Fitting a helical minibinder to a SnoaL-like domain

A lysine stood out on one helix of the binding site, offering a positive charge at its tip and a long nonpolar stem beneath. The target was a SnoaL-like domain-containing protein from Penicillium, and the binder was a 64-residue miniprotein of two helices.

Target sequence: MSIKEDTSAIVTAARKFMGEYSAVVISGNSSEDKADVSAKMATYYKAPLAFLAGGNVGHMADQSQFAPLIKSVLDKAASISPAPLVFHDMEVKAVAEKSAIVWLHFSMLDIQVSNVYFIRMNEGGEVYCEGGIFDGENFLTAQLEKMHQ

Starting binder: MSLTTVIATLANRLFQLFGKYFQAVSNGDEDAMEKIEKEMDKVVEELKVAIKELREELRRERRQ

Computed backbone of the complex, before any changes:
Amino acid sequence: MSIKEDTSAIVTAARKFMGEYSAVVISGNSSEDKADVSAKMATYYKAPLAFLAGGNVGHMADQSQFAPLIKSVLDKAASISPAPLVFHDMEVKAVAEKSAIVWLHFSMLDIQVSNVYFIRMNEGGEVYCEGGIFDGENFLTAQLEKMHQ
Amino acid sequence: MSLTTVIATLANRLFQLFGKYFQAVSNGDEDAMEKIEKEMDKVVEELKVAIKELREELRRERRQ
Repeated sequence: MSIKEDTSAIVTAARKFMGEYSAVVISGNSSEDKADVSAKMATYYKAPLAFLAGGNVGHMADQSQFAPLIKSVLDKAASISPAPLVFHDMEVKAVAEKSAIVWLHFSMLDIQVSNVYFIRMNEGGEVYCEGGIFDGENFLTAQLEKMHQ
Repeated sequence: MSLTTVIATLANRLFQLFGKYFQAVSNGDEDAMEKIEKEMDKVVEELKVAIKELREELRRERRQ
């Protein structure tokens, strides 16, 4: 038990996948138009998707709808603050041979936020995100209190 | 209510609205999408103001 993180094939693939995803996200920091980066981010997801966001459950059967949703989030974040999106780190854990969860830690609006992503590998070896959790309430509250101190 | 409490409240509301928007998109409910988008825009404007005021308050505290 010298290593806390799983070094299985799915963990290695999920870490690489999310690293590439994060690089795409960060590439949008220099662009006023979020359409291109949002379209690229959407290619990392496959429908049907399941998300928990702010205590709400969403299911998305149509993959084409994801890019507009991502763009809306990015546009709103940029309008609130000019601060760039910053990647910090991630934690990856296998759930099964071909599925993993990723905690991705980043900054949005100068506030540290964490998202959870559900990563799967299909029989052809393609890796994709099938859902996630967007719940920053505890993280946002703690970060805002820290800023005020 | 403190500025940090105001910001946390608005941020939580925005996350709730993102979730509702996600569901409206998945349902193809364009009327709900438009209504929720307008609510999100209002919360965004309130957040911009509150964050700006907090940064100004922190600057004043550092000068004292």

That lysine, target Lys76, met Glu37, Met40, Asp41 and Val44 on the binder's second helix. The first helix laid Phe15, Phe18, Tyr21 and Phe22 across largely nonpolar target residues. Every structure and every effect on binding here was a computer model's judgment, and nothing was measured. Each round changed the working design, meaning the best binder up to that point.

Round 1. Applied to the starting binder, glycine in place of Asp41 was predicted to be very detrimental to binding. Asp41, on the second helix, had formed a salt bridge with target Lys76, and the variant could not be placed reliably on the target. Glycine removes the charge and also loosens helices, so either effect may have contributed. The change was dropped.

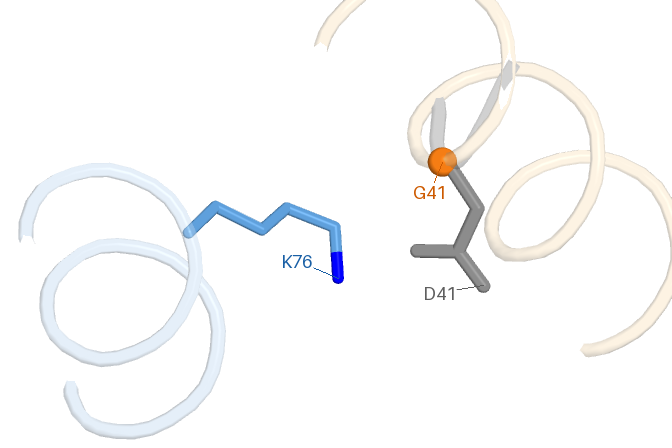
Glycine in place of Asp41 near target Lys76, overlaid on the earlier pose, with the old side chain gray, the new residue orange and the target's residues blue. In every panel, a dashed line is a polar contact in that particular model; only those that persist from model to model count as bonds in the text.

Round 2. According to the prediction, the variant with isoleucine in place of Ala8, lysine in place of Gln16 and glutamate in place of Met40 bound better. Ala8 had only grazed target Thr141 and Leu144, whereas Ile8 rested against Leu144. Glu40 kept methionine's packing on target Lys76 and added a salt bridge, while the bridge from binder Glu37 disappeared. Lys16 gave up a backbone hydrogen bond with target Asn56. The nonpolar contact and the new charge pair were both plausible causes, but neither was tested alone. All three changes entered the working design.

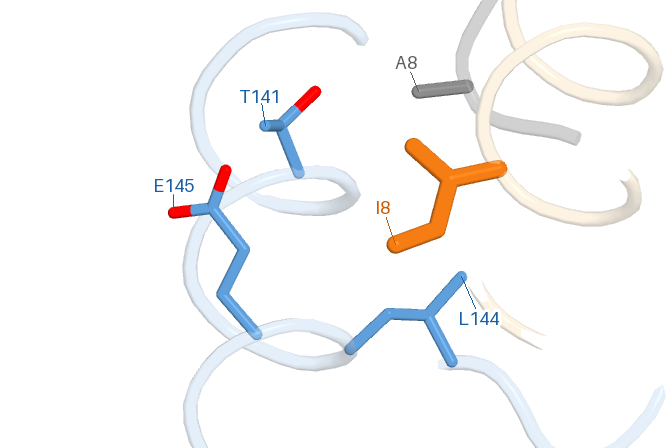
Isoleucine in place of Ala8, with target Thr141, Leu144 and Glu145.

Round 3. With threonine in place of Ser26, the binder was predicted to hold the target less firmly. Serine, late in the first helix, had brushed target His59 and Met60, and threonine pressed against Met60. The added contact did not explain the loss, though threonine's branched side chain may have suited the helix poorly. Serine stayed.

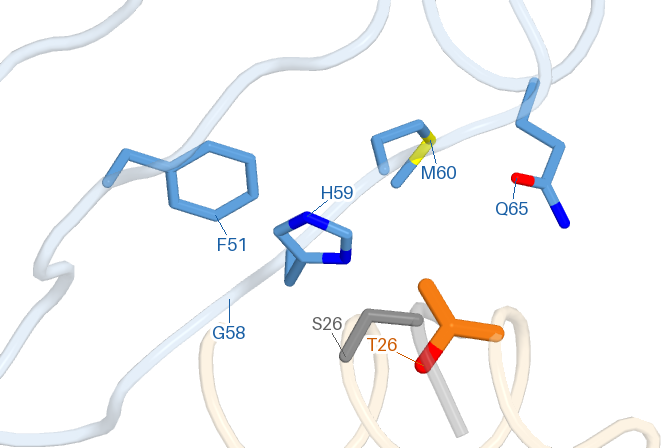
Threonine in place of Ser26, with target Gly58, His59 and Met60.

Round 4. Given aspartate in place of Glu40, the binder was expected to bind worse. Both acids lay against target Lys76 and paired with its charge, so the local contacts offered little explanation. Elsewhere, binder Phe22 lost target Val73 while binder Phe15 gained target Gly136. Aspartate's shorter reach and weaker preference for helices may have mattered, and glutamate was retained.

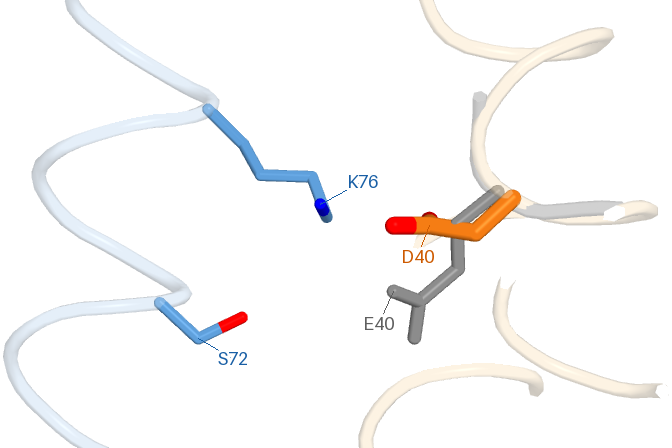
Aspartate in place of Glu40, with target Ser72 and Lys76.

Round 5. In the computational screen, tryptophan in place of Phe22 was predicted to strengthen binding. On the first helix, phenylalanine had contacted target Phe51, Ala53, Leu69 and Val73. Tryptophan kept Phe51 and Leu69 and traded the others for Met60. Its broader ring probably filled this hydrophobic hollow between strands and helix more fully. Trp22 joined the working design.

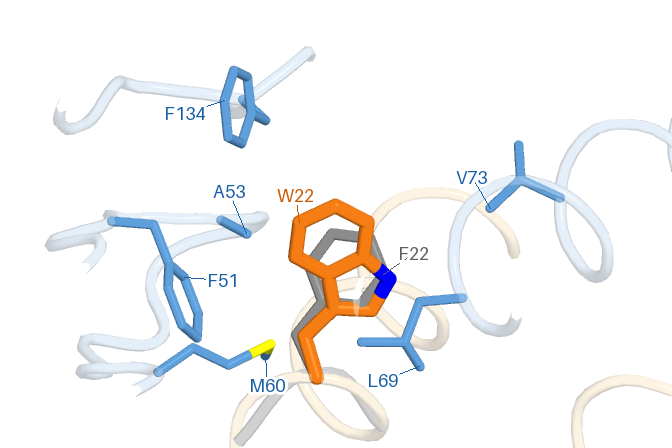
Tryptophan in place of Phe22, with target Phe51, Met60, Leu69 and Val73.

Round 6. The variant with tryptophan in place of Gln23, histidine in place of Val44 and phenylalanine in place of Lys48 was modelled as a far weaker binder. Gln23 had touched target Asn56 and hydrogen-bonded to the backbone of target Val57. Val44 had lain against target Lys76 and Ile80, and Lys48 against target Ser79 and Ile80. No dependable binding pose emerged. The rings may have crowded the interface, but this round could not apportion blame, and all were discarded.

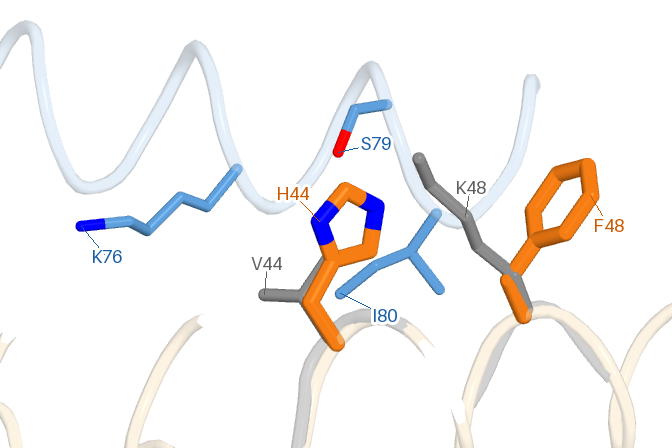
Histidine in place of Val44 and phenylalanine in place of Lys48, overlaid on the earlier pose, with target Lys76, Ser79 and Ile80.

Round 7. Applied to the working design, valine in place of Trp22 was predicted to be highly detrimental. Valine still reached target Phe51, Met60 and Leu69, but presumably covered much less of them. Nearby, binder Phe18 lost target Lys76 and binder Val25 lost target Leu69. Touching the same residues evidently did not amount to filling the same space, and tryptophan stayed.

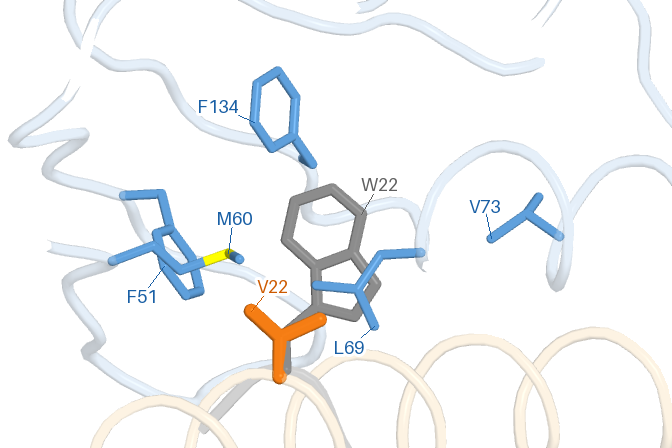
Valine in place of Trp22, with target Phe51, Met60 and Leu69.

Round 8. According to the prediction, the variant with proline in place of Arg55 bound much as the working design did. Arginine, late in the second helix, had hydrogen-bonded to Ser81 and leaned on Pro82 in a target loop. Proline made no lasting contact, which suggested that arginine's interactions were worth little. The change was not adopted.

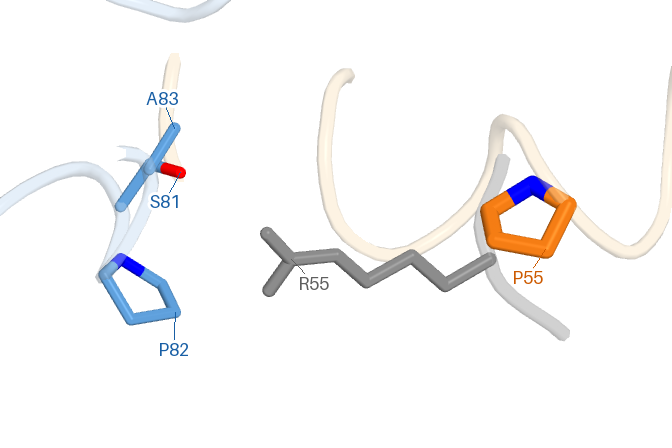
Proline in place of Arg55, with target Ser81 and Pro82.

Round 9. With glycine in place of Ser26, the modelled binder held the target about as firmly. Serine had skimmed target Gly58, His59 and Met60, and glycine skimmed only His59. Taken with the threonine result, this suggested a position that needed little side chain and disliked added bulk or branching. Serine remained.

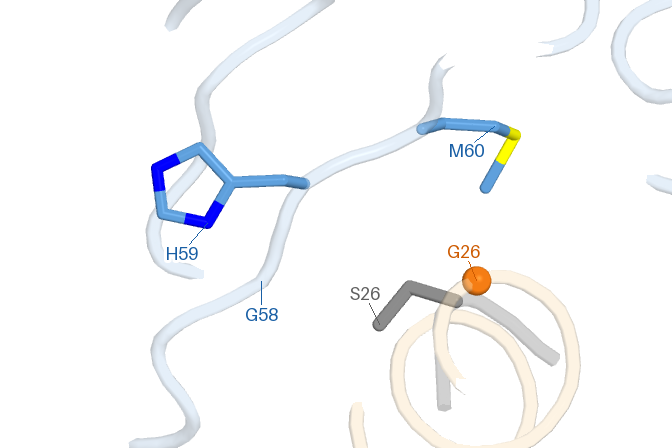
Glycine in place of Ser26, with target Gly58, His59 and Met60.

Round 10. Given lysine in place of Ile8, arginine in place of Lys20 and leucine in place of Glu40, the binder was expected to bind worse. Its pose shifted. Ile8 had packed against target Leu140, whereas Lys8 lay on Thr141 and Leu144, bringing a charge to a mostly nonpolar surface. Arg20 loosened the contact with target Asn56, and Leu40 still touched target Lys76 but could not form a salt bridge. Any of these may have contributed, and none was kept.

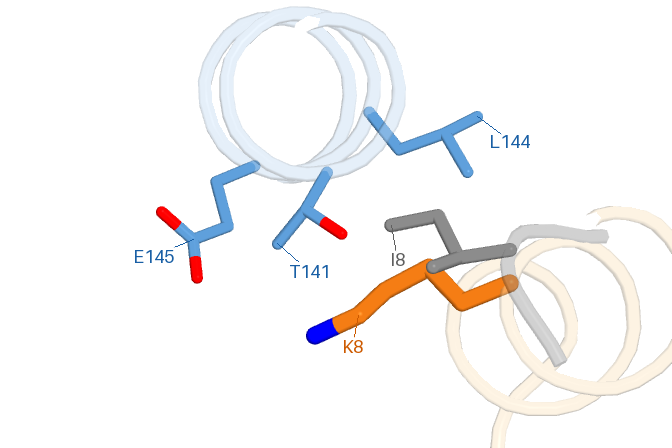
Lysine in place of Ile8, with the old binder overlaid on the new pose, beside target Thr141, Leu144 and Glu145.

Round 11. In the screen, glycine in place of Thr5, serine in place of Phe15 and isoleucine in place of Val44 were together predicted to weaken binding greatly. The model found no convincing pose. Thr5 had made no regular contact, Phe15 had rested on target Met108 and Val113, and Val44 on target Lys76 and Ile80. Replacing a large hydrophobic ring with a small polar group seemed the likeliest cause, though it was not isolated. The set was rejected.

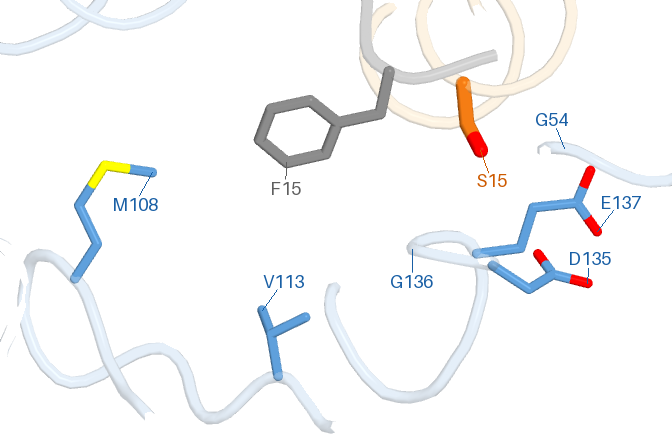
Serine in place of Phe15, with target Met108, Val113 and Gly136.

Round 12. The variant with proline in place of Lys16, arginine in place of Lys20 and methionine in place of Ile51 was computed to bind about as well as the working design. Pro16 touched target Gly54 as lysine had, and Arg20 only brushed target Gly54 and Asn56. Binder position 51 stayed in faint contact near target Ile80. These contacts seemed marginal, although opposing effects could have cancelled. Nothing was carried forward.

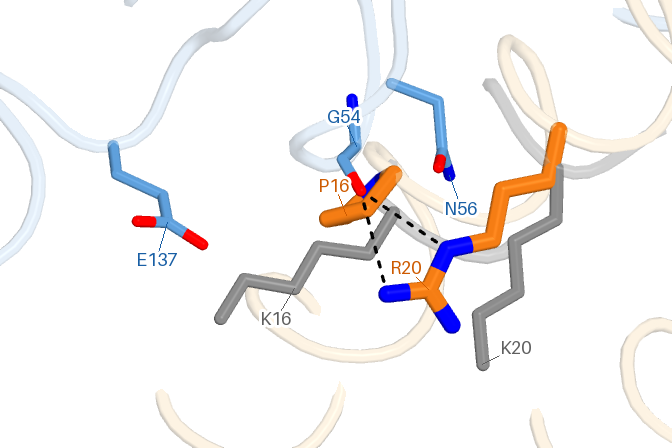
Proline in place of Lys16 and arginine in place of Lys20, with target Gly54, Asn56 and Glu137.

Round 13. Applied to the working design, alanine in place of Trp22 was predicted to be detrimental. Alanine kept target Phe51 and Leu69 but lost Met60, and binder Val25 again left target Leu69. The penalty was milder than with valine, so size alone did not account for the order. Alanine's greater ease in a helix may have offset some lost packing. Tryptophan was retained.

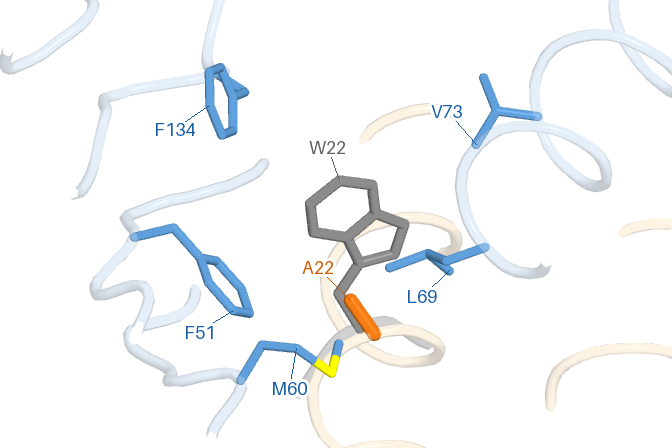
Alanine in place of Trp22, with target Phe51, Met60 and Leu69.

Round 14. According to the prediction, the variant with methionine in place of Asn12 bound essentially no differently. On the first helix, asparagine had grazed target Gly136 and Glu137, while methionine settled against Glu137 and Leu140. Binder Arg55 meanwhile lost its hydrogen bond to target Ser81. The extra packing brought no net gain, and the change was left out.

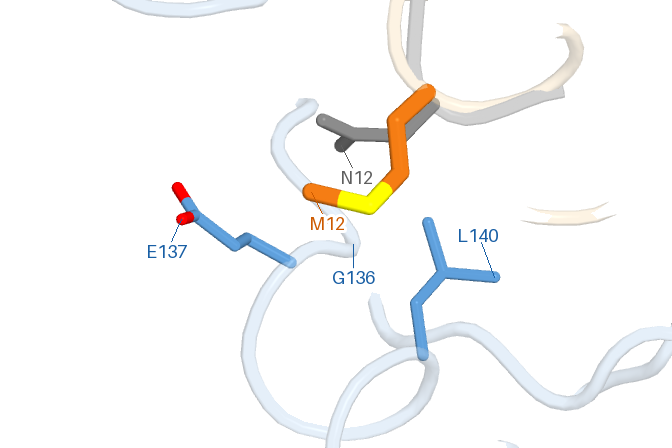
Methionine in place of Asn12, with target Gly136, Glu137 and Leu140.

Round 15. With phenylalanine in place of Lys48, the binder was predicted to hold the target far less firmly. Lysine had lain along target Ser79 and Ile80, and the variant had no trustworthy pose. A flexible chain can rest on a helix end with its charge in water, where a rigid ring may not fit. This change alone could have accounted for round 6, leaving its companions there unjudged. Lysine stayed.

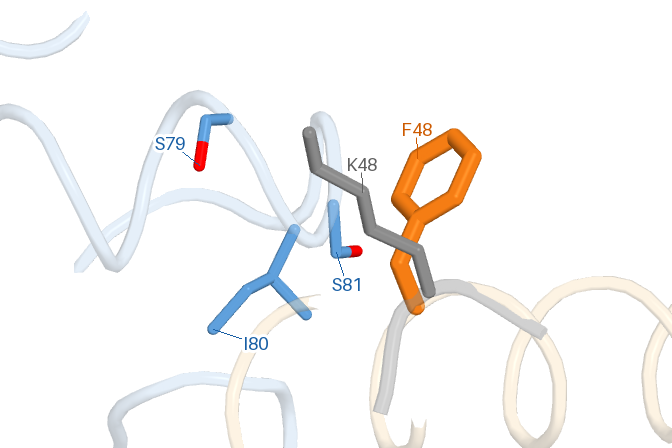
Phenylalanine in place of Lys48, overlaid on the earlier pose, with target Ser79, Ile80 and Ser81.

Round 16. Given alanine in place of Asn12, arginine in place of Leu58 and glycine in place of Arg63, the binder was expected to bind better. Ala12 sat against target Glu137 and Leu140, closer than asparagine had, while binder positions 58 and 63 had no steady contact before or after. Methionine had reached the same residues without benefit, so alanine's smallness or its preference for helices may have helped, as may the other changes. All three entered the working design.

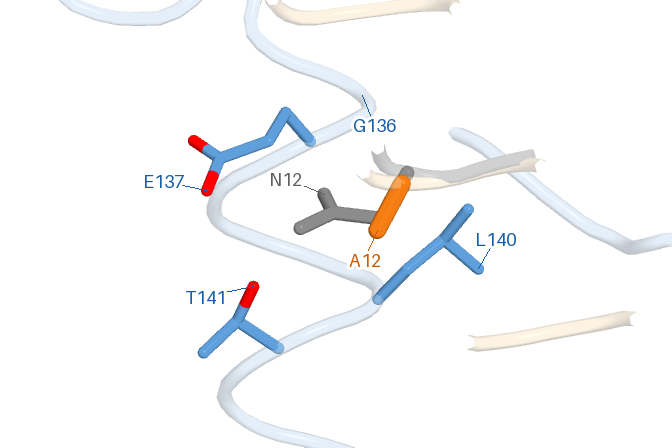
Alanine in place of Asn12, with target Gly136, Glu137 and Leu140.

Round 17. In the screen, valine in place of Ala11, methionine in place of Phe18 and lysine in place of Glu37 were together predicted to weaken binding sharply. Val11 pressed on target Ile111 and Leu140, which alanine had only grazed. Met18 kept just a trace of the ring's contact with target Val73 and Lys76, and Lys37 lost glutamate's light touch on Lys76. Crowding, lost aromatic packing and repulsion between lysines were all possible causes. The set was discarded.

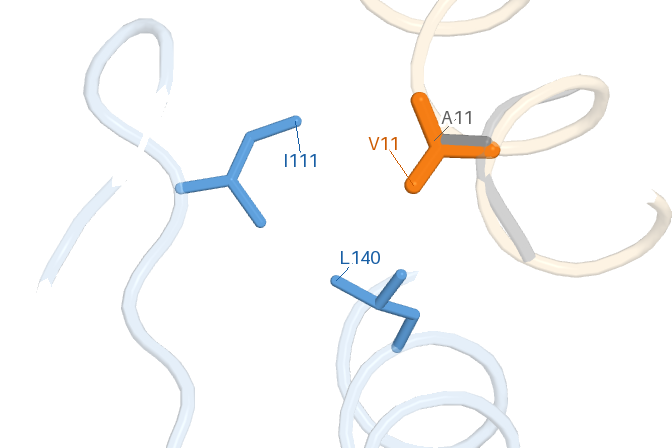
Valine in place of Ala11, with target Ile111 and Leu140.

Round 18. The variant with serine in place of Gln23 was modelled as roughly equal to the working design in binding. Serine still touched target Asn56 but lost the hydrogen bond to the backbone of target Val57. That bond apparently added little, perhaps because water could replace it. Glutamine remained.

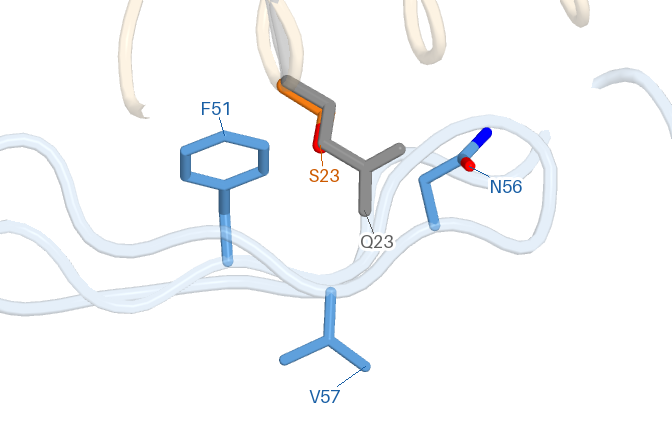
Serine in place of Gln23, with target Phe51, Asn56 and Val57.

Round 19. Applied to the working design, leucine in place of Arg55 was predicted to be beneficial. Leucine gave up the hydrogen bond to target Ser81, kept Pro82 and gained Leu109. Elsewhere, binder Thr4 and Ile7 met target Asp110 and Ile111, and binder Ser26 bonded to the backbone of target His59. Since proline had shed arginine's contacts at no clear cost, the gain probably came from new hydrophobic packing between the target's loops. Leu55 was kept.

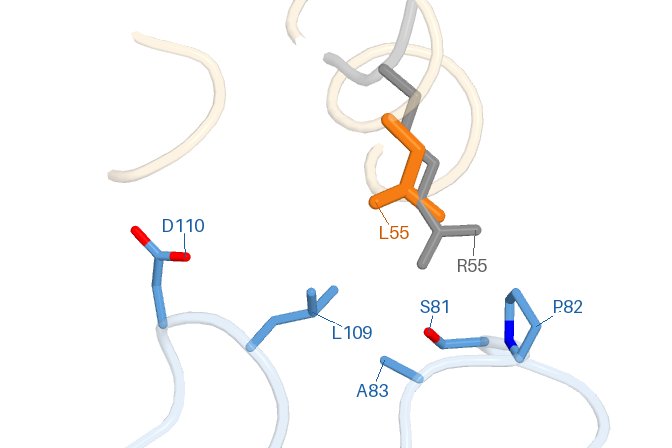
Leucine in place of Arg55, with target Ser81, Pro82 and Leu109.

That variant was the best overall, with a confidently modelled interface and far better predicted binding than the start. It carried Ile8, Ala12, Lys16, Trp22, Glu40, Leu55, Arg58 and Gly63, and its Arg58 now formed a salt bridge with target Asp110.

Final binder: MSLTTVIITLAARLFKLFGKYWQAVSNGDEDAMEKIEKEEDKVVEELKVAIKELLEERRRERGQ

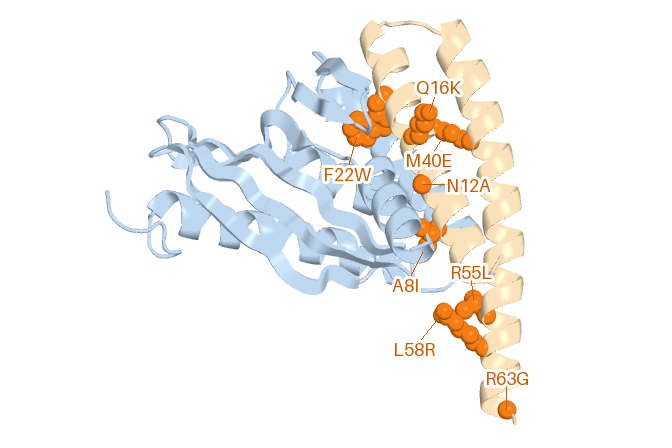
The whole final complex, with the target pale blue, the binder pale orange and the side chains that differ from the start as orange spheres.

The predictions favored a mainly hydrophobic interface with well-placed charges. The clearest preferences were for tryptophan at binder position 22, against target Phe51, Met60 and Phe134, and leucine at 55, against target Pro82 and Leu109. Near target Lys76, they favored glutamate at binder position 40 and keeping Asp41. On the weaker evidence of combined changes, they favored keeping binder Phe15, Phe18 and Val44, with isoleucine at 8 and alanine at 12 facing target Leu140. Binder position 48 suited a flexible lysine, 26 suited a small residue, and 23 did not appear to need its hydrogen bond. The predictions argued against small side chains at 22, threonine at 26, aspartate at 40, glycine at 41 and phenylalanine at 48.